# Mutations in a minibinder against acylphosphatase

The target is acylphosphatase from Methanoregulaceae.

Target sequence: MKKVLVRVRGRVQGVGFRYFVRDAAMIHGVTGWVKNNPDGSVSVAASGEEGILRDFLQDLWAKDDPIIRVNAMHTEWHDADNPGEGFEIRR

Starting binder: SPNETVAEIIAELRRKLASFQEKGASGEEIRAAIRDARFAVGRATPAEFKALASLYKQLKELAKRQ

All structures and changes in binding described here are predictions, and none has been measured.

## Step 1: V41Y and Y56L

For binding to the target, V41Y with Y56L is predicted to be very harmful. In the starting design, Val41 on helix 2 rests against the target's Asp23 and Ile27, while Tyr56 on helix 3 lies over target Ile27 and hydrogen-bonds to Asp59. The variant has no reliable binding pose. Tyrosine may be too large at 41, and leucine cannot make the hydrogen bond, but we cannot separate the two effects. The starting design remains the parent, the one that new mutations are made on.

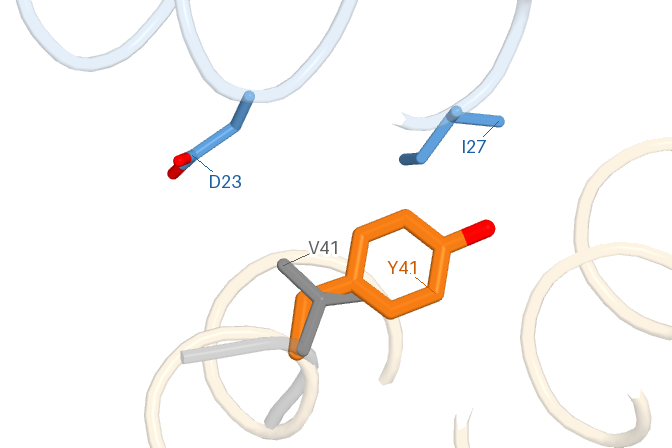
V41Y laid onto the parent's pose by target Asp23 and Ile27, with the old side chain in gray, the new one in orange and target residues in blue. These views use one predicted model apiece and draw its polar contacts as dashes; some don't hold up in repeat predictions, and the text doesn't count them.

## Step 2: R31Q

Against the parent, R31Q likely loses heavily on predicted binding. Arg31, on helix 2, leans on Asp64 in a target loop, and with glutamine there the binder finds no convincing placement. The arginine makes no salt bridge, but its reach and its positive charge near an acidic loop may both matter.

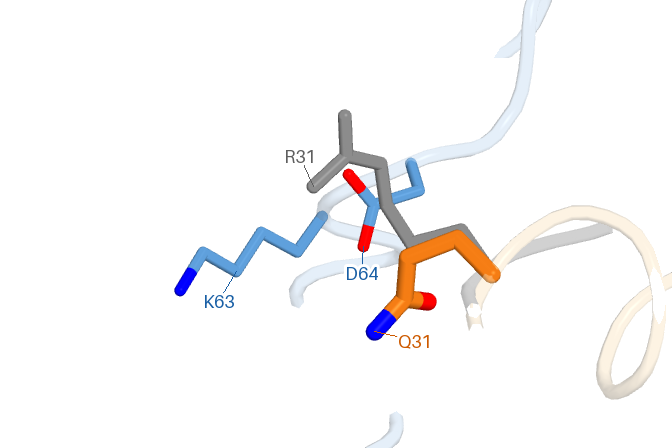
R31Q beside target Lys63 and Asp64.

## Step 3: R38M and A53I

The R38M and A53I variant is expected to bind the target far worse. Arg38, on helix 2, lies against target Phe20 and Asp23 and forms salt bridges with Asp64 and Asp65. Ala53, on helix 3, just grazes target Ile27. The variant has no settled pose, perhaps because methionine gives up the charge pairing, because isoleucine crowds Ile27, or both.

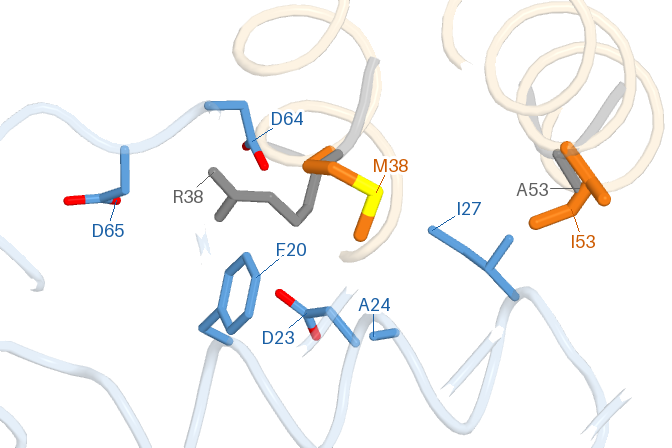
R38M and A53I laid onto the parent's pose, with target Phe20, Asp23, Ile27, Asp64 and Asp65.

## Step 4: F49Q

The predicted effect of F49Q on affinity is beneficial. Phe49, on helix 3, sits against target Met26, and glutamine replaces that contact with a hydrogen bond to the Met26 backbone. An amide can satisfy a backbone polar group as a phenyl ring cannot, which may explain the gain.

The interface also adjusts elsewhere. The binder's Arg38 picks up target Ala24 but loses its salt bridge to Asp65, binder Val41 gains target Met26, and binder Lys57 comes off target Ile27. F49Q is carried forward.

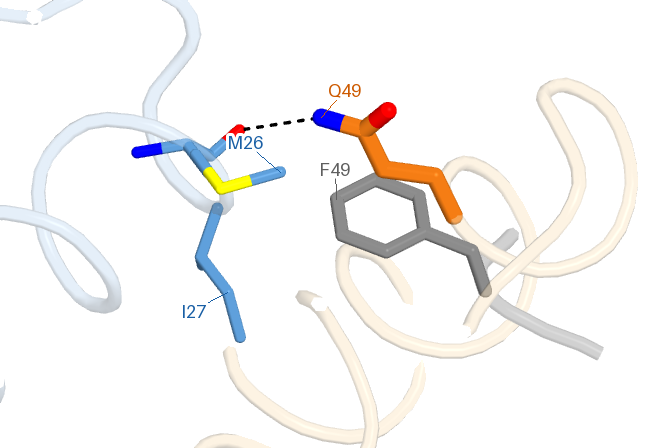
F49Q next to target Met26 and Ile27.

## Step 5: K57H

For binding to the target, K57H is computed to be inconsequential. Lys57, on helix 3, has no persistent partner in this parent, and histidine only brushes target His28. Little appears to be lost or gained, and the parent keeps its lysine.

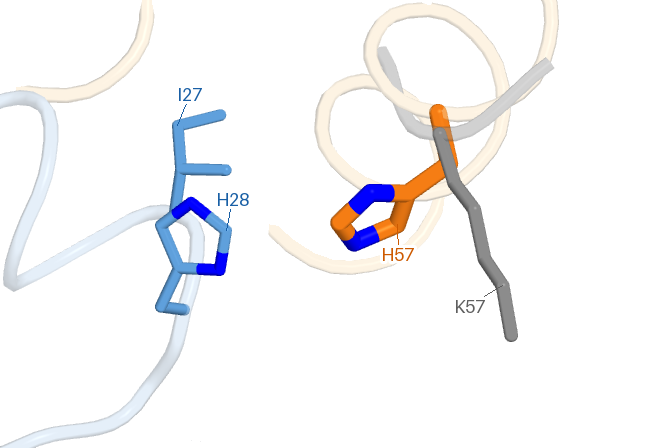
K57H near target Ile27 and His28.

## Step 6: R38M and K60E

Against the parent, R38M with K60E is predicted to lose by a wide margin. Both original residues make salt bridges, Arg38 to target Asp64 and Lys60, on helix 3, to target Asp59. Methionine removes one positive charge, and glutamate would set a carboxylate opposite another. Either could explain why the variant has no dependable pose.

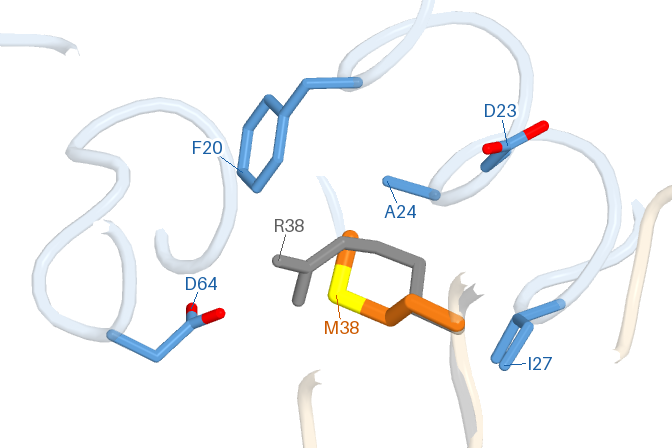
R38M laid onto the parent's pose among target Phe20, Asp23, Ala24, Ile27 and Asp64.

## Step 7: V41M

The V41M variant probably binds far worse, going by the prediction. Val41 fits against Asp23, Met26 and Ile27 on the target's helix, whereas the methionine variant cannot be placed with any certainty. Both side chains are hydrophobic, so I suspect shape: the longer one may hold the helices apart.

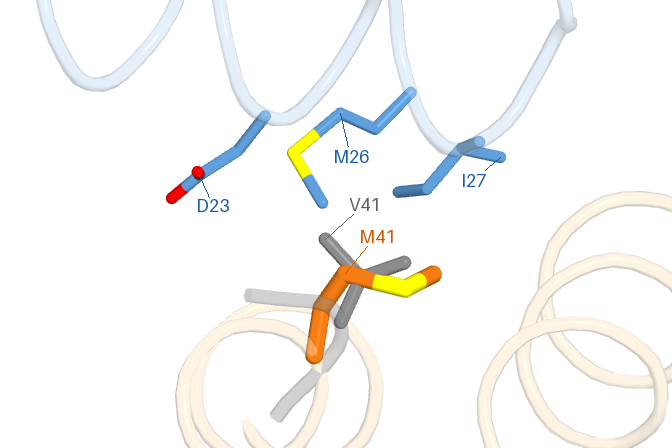
V41M with target Asp23, Met26 and Ile27.

## Step 8: R38Y and V41I

The modelled effect of R38Y with V41I on affinity is strongly detrimental. Tyrosine cannot replace the salt bridge from Arg38 to target Asp64, and isoleucine adds a carbon where Val41 already meets the target's helix. No clear binding mode emerges. Since the mutations come together, we do not learn whether isoleucine alone would be tolerated.

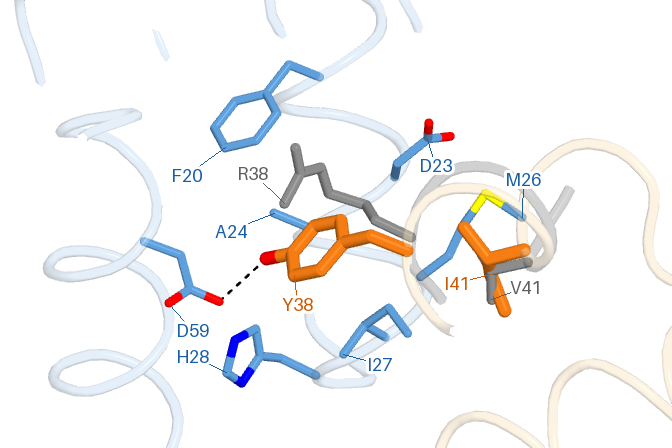
R38Y and V41I among target residues including Phe20, Asp23, Met26 and Ile27.

## Step 9: G42E

For binding to the target, G42E is expected to be very harmful. Gly42, on helix 2, makes only glancing contact with target Met26, and the glutamate variant has no well-defined pose. A long acidic side chain may lack room here, and it could also be repelled by the nearby target Asp23.

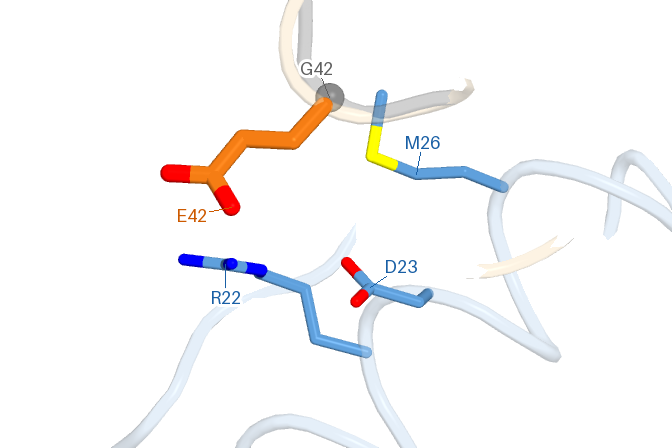
G42E laid onto the parent's pose by target Arg22, Asp23 and Met26.

## Step 10: K60R

Against the parent, K60R likely loses badly on computed binding. Lys60 pairs with target Asp59, and although arginine keeps the charge, the binder no longer has a reliable placement. The larger, flat guanidinium may not suit the local geometry, but the contacts do not explain so large a loss.

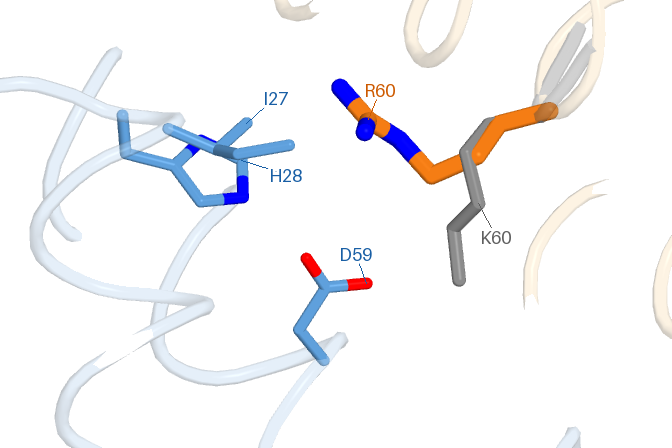
K60R laid onto the parent's pose, with target Ile27, His28 and Asp59.

## Step 11: R35T

The R35T variant is predicted to bind the target far worse. Arg35, on helix 2, lies along target Asp64 and Pro66 and hydrogen-bonds to the Asp64 backbone. The much shorter threonine makes no lasting contact. The binder's Ile34 also comes away from Asp64, and its Arg38 loses the salt bridge to that residue. This suggests that Arg35 holds the target loop where neighboring binder residues can engage it.

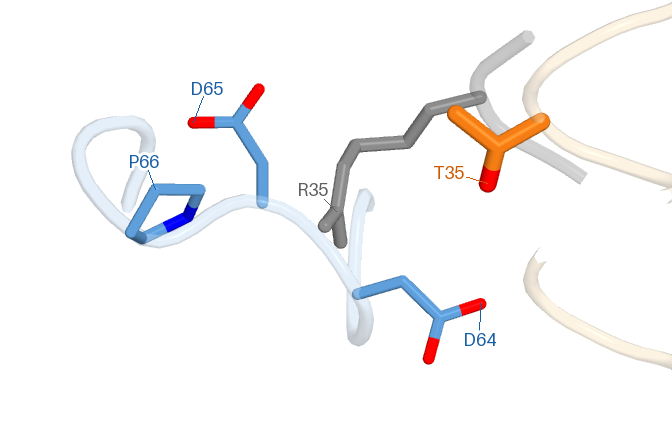
R35T beside target Asp64, Asp65 and Pro66.

## Step 12: G42S

The expected effect of G42S on affinity is beneficial. Where glycine only grazes target Met26, serine lightly touches Arg22 and Asp23 as well. A small, neutral, polar side chain may fill a gap that cannot accept glutamate, and replacing glycine could also steady helix 2. The contacts are faint, so both explanations are tentative. G42S joins F49Q in the parent.

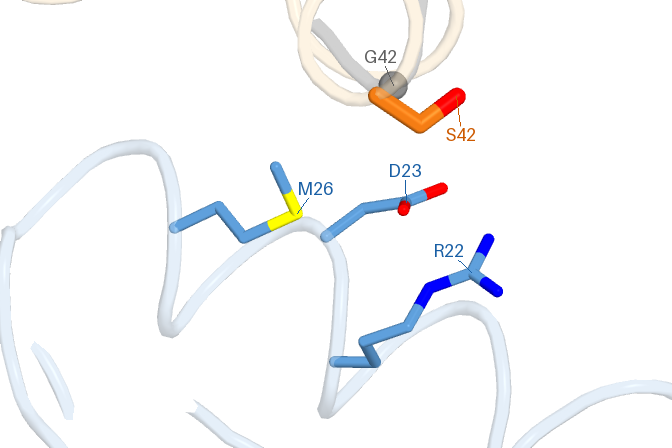
G42S with target Arg22, Asp23 and Met26.

## Step 13: A37D and K60R

For binding to the target, A37D with K60R is modelled as very harmful. In the parent, Ala37 on helix 2 just reaches target Ile27, and Lys60 pairs with target Asp59. The variant adopts a different pose, in which Asp37 meets target Gly14, while Arg60 lies against target Phe20 and Ile68 and forms a salt bridge with Asp65.

These new contacts evidently do not make up for the original arrangement. A carboxylate beside Ile27 would plausibly be unfavorable, but K60R alone is already damaging in step 10, so the contribution of A37D is unclear.

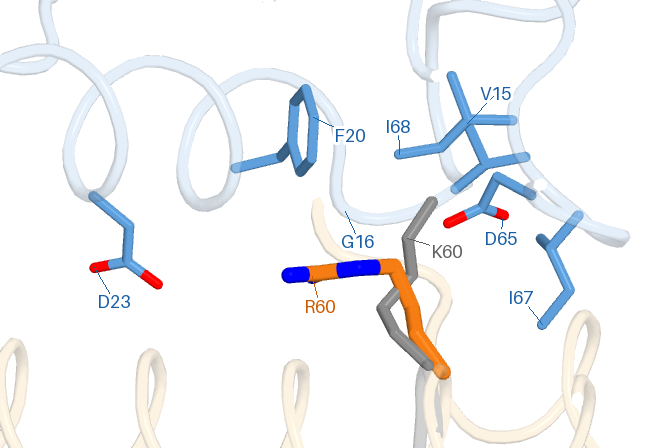
K60R with the old binder laid onto the new pose, near target Phe20, Asp65 and Ile68.

## Step 14: R38I and Q49A

Against the parent, R38I with Q49A is expected to lose heavily. Isoleucine has neither the length that Arg38 lays across target Phe20, Asp23 and Ala24 nor the charge it offers Asp64. Alanine removes the side-chain hydrogen bond from Gln49 to the target's Met26 backbone. The pose becomes uncertain, and either loss could contribute.

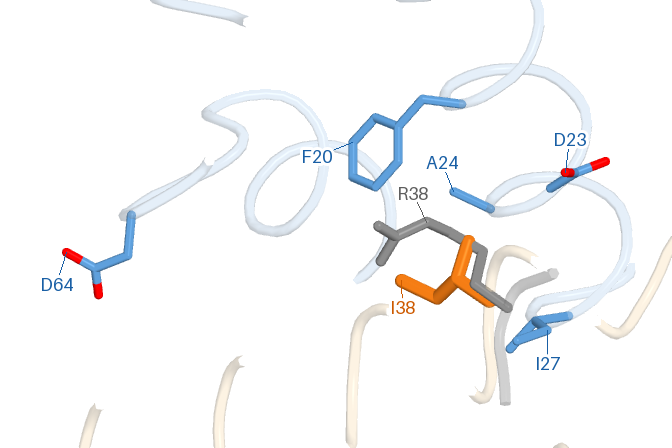
R38I among target Phe20, Asp23, Ala24, Ile27 and Asp64.

## Step 15: V41L

The V41L variant is computed to bind far worse. Valine's fit against target Asp23, Met26 and Ile27 gives way to a complex with no trustworthy pose. Leucine is only one carbon larger, but it branches farther from the backbone. Taken with V41M, this points to a shallow site that suits a compact side chain.

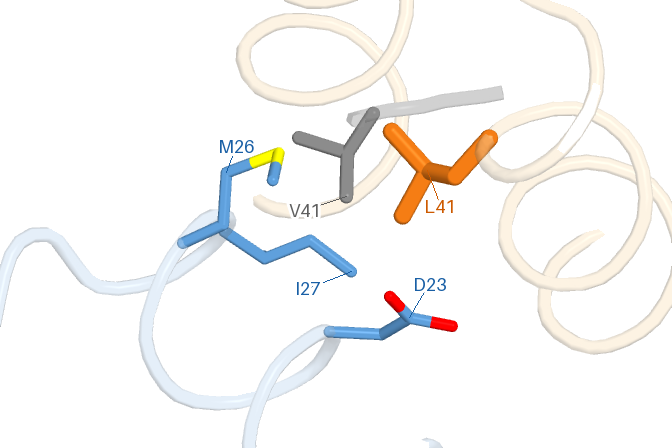
V41L beside target Asp23, Met26 and Ile27.

## Step 16: F39G and K57H

The predicted effect of F39G with K57H on affinity is beneficial. Position 39, on helix 2, only skims target Asp23, whether it is phenylalanine or glycine. His57 lightly touches target Ile27 and His28, where lysine has no consistent contact.

K57H alone ties in step 5, which hints that F39G matters, but that parent lacks Ser42 and F39G is never tried alone. Such light contacts do not explain the gain, particularly as glycine usually destabilizes a helix. Both mutations are carried forward.

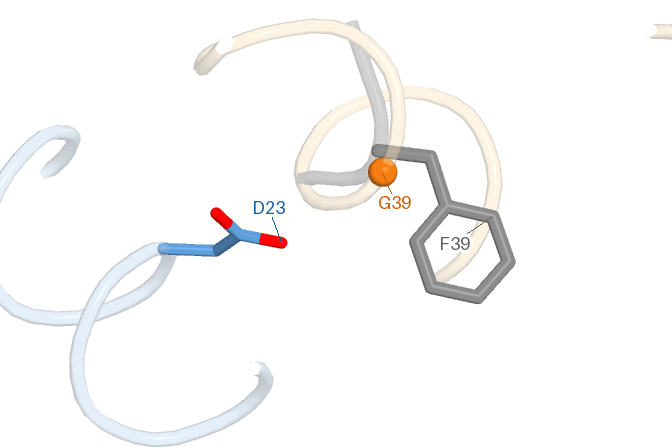
F39G next to target Asp23.

## Step 17: A53M

For binding to the target, A53M is predicted to be very harmful. Ala53 sits just within reach of target Ile27, and with methionine there the binder has no settled pose. Alanine's slight contact may mark a tight space between the two proteins, which would also fit the result with isoleucine in step 3. The parent keeps Ala53.

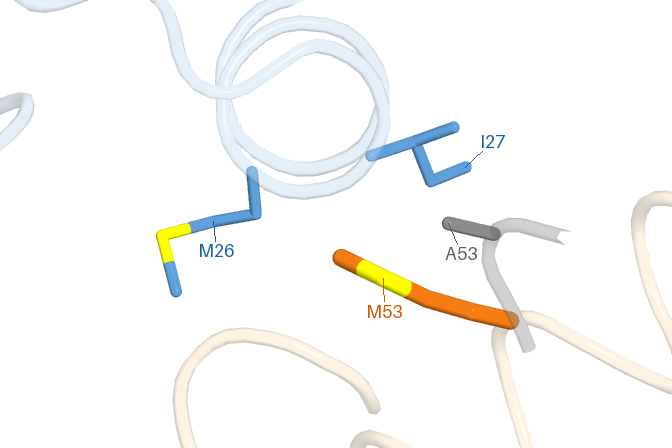
A53M near target Met26 and Ile27.

## The design with F39G, G42S, F49Q and K57H

The best design overall comes from step 16. It is predicted to bind far better than the starting design, and its interface is modelled with confidence.

Final binder: SPNETVAEIIAELRRKLASFQEKGASGEEIRAAIRDARGAVSRATPAEQKALASLYHQLKELAKRQ

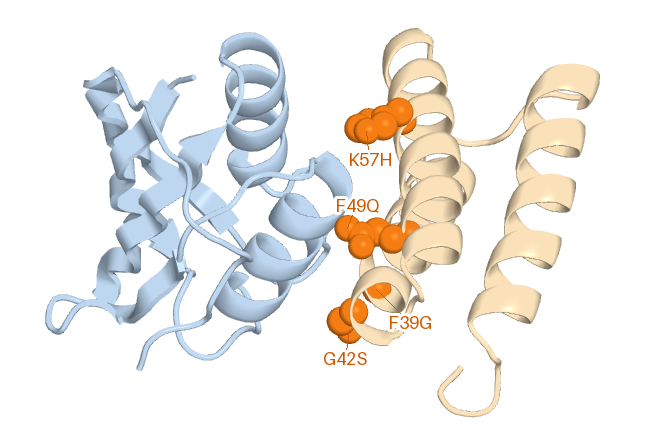
The whole final complex, with the target in pale blue, the binder in pale orange and side chains that differ from the start as orange spheres.

## What this target wants from a binder

The predictions favor long, positively charged side chains on helix 2, facing the target's acidic loop. The binder's Arg31, Ile34, Arg35 and Arg38 all converge on target Asp64, with Arg35 bonding to its backbone and Arg38 pairing with its charge. Replacing Arg31 or Arg35 alone is costly, as is every combination that replaces Arg38.

Against the target helix bearing Asp23, Met26 and Ile27, they favor compact binder residues: valine at 41, serine at 42 and alanine at 53. On helix 3 they favor specific polar partners, with Gln49 bonding to the target's Met26 backbone and Lys60 pairing with target Asp59. The binder's Tyr56 covers target Ile27 and also bonds to Asp59, though it is never changed alone. Gly39 and His57, at the edge of the binder's contact surface, are favored as a pair for reasons that remain unclear.

The changes to avoid are added bulk at binder positions 41 and 53, glutamate at 42, and loss of the interface arginines. Even conservative swaps need care here, since V41L and K60R each sharply weaken predicted binding.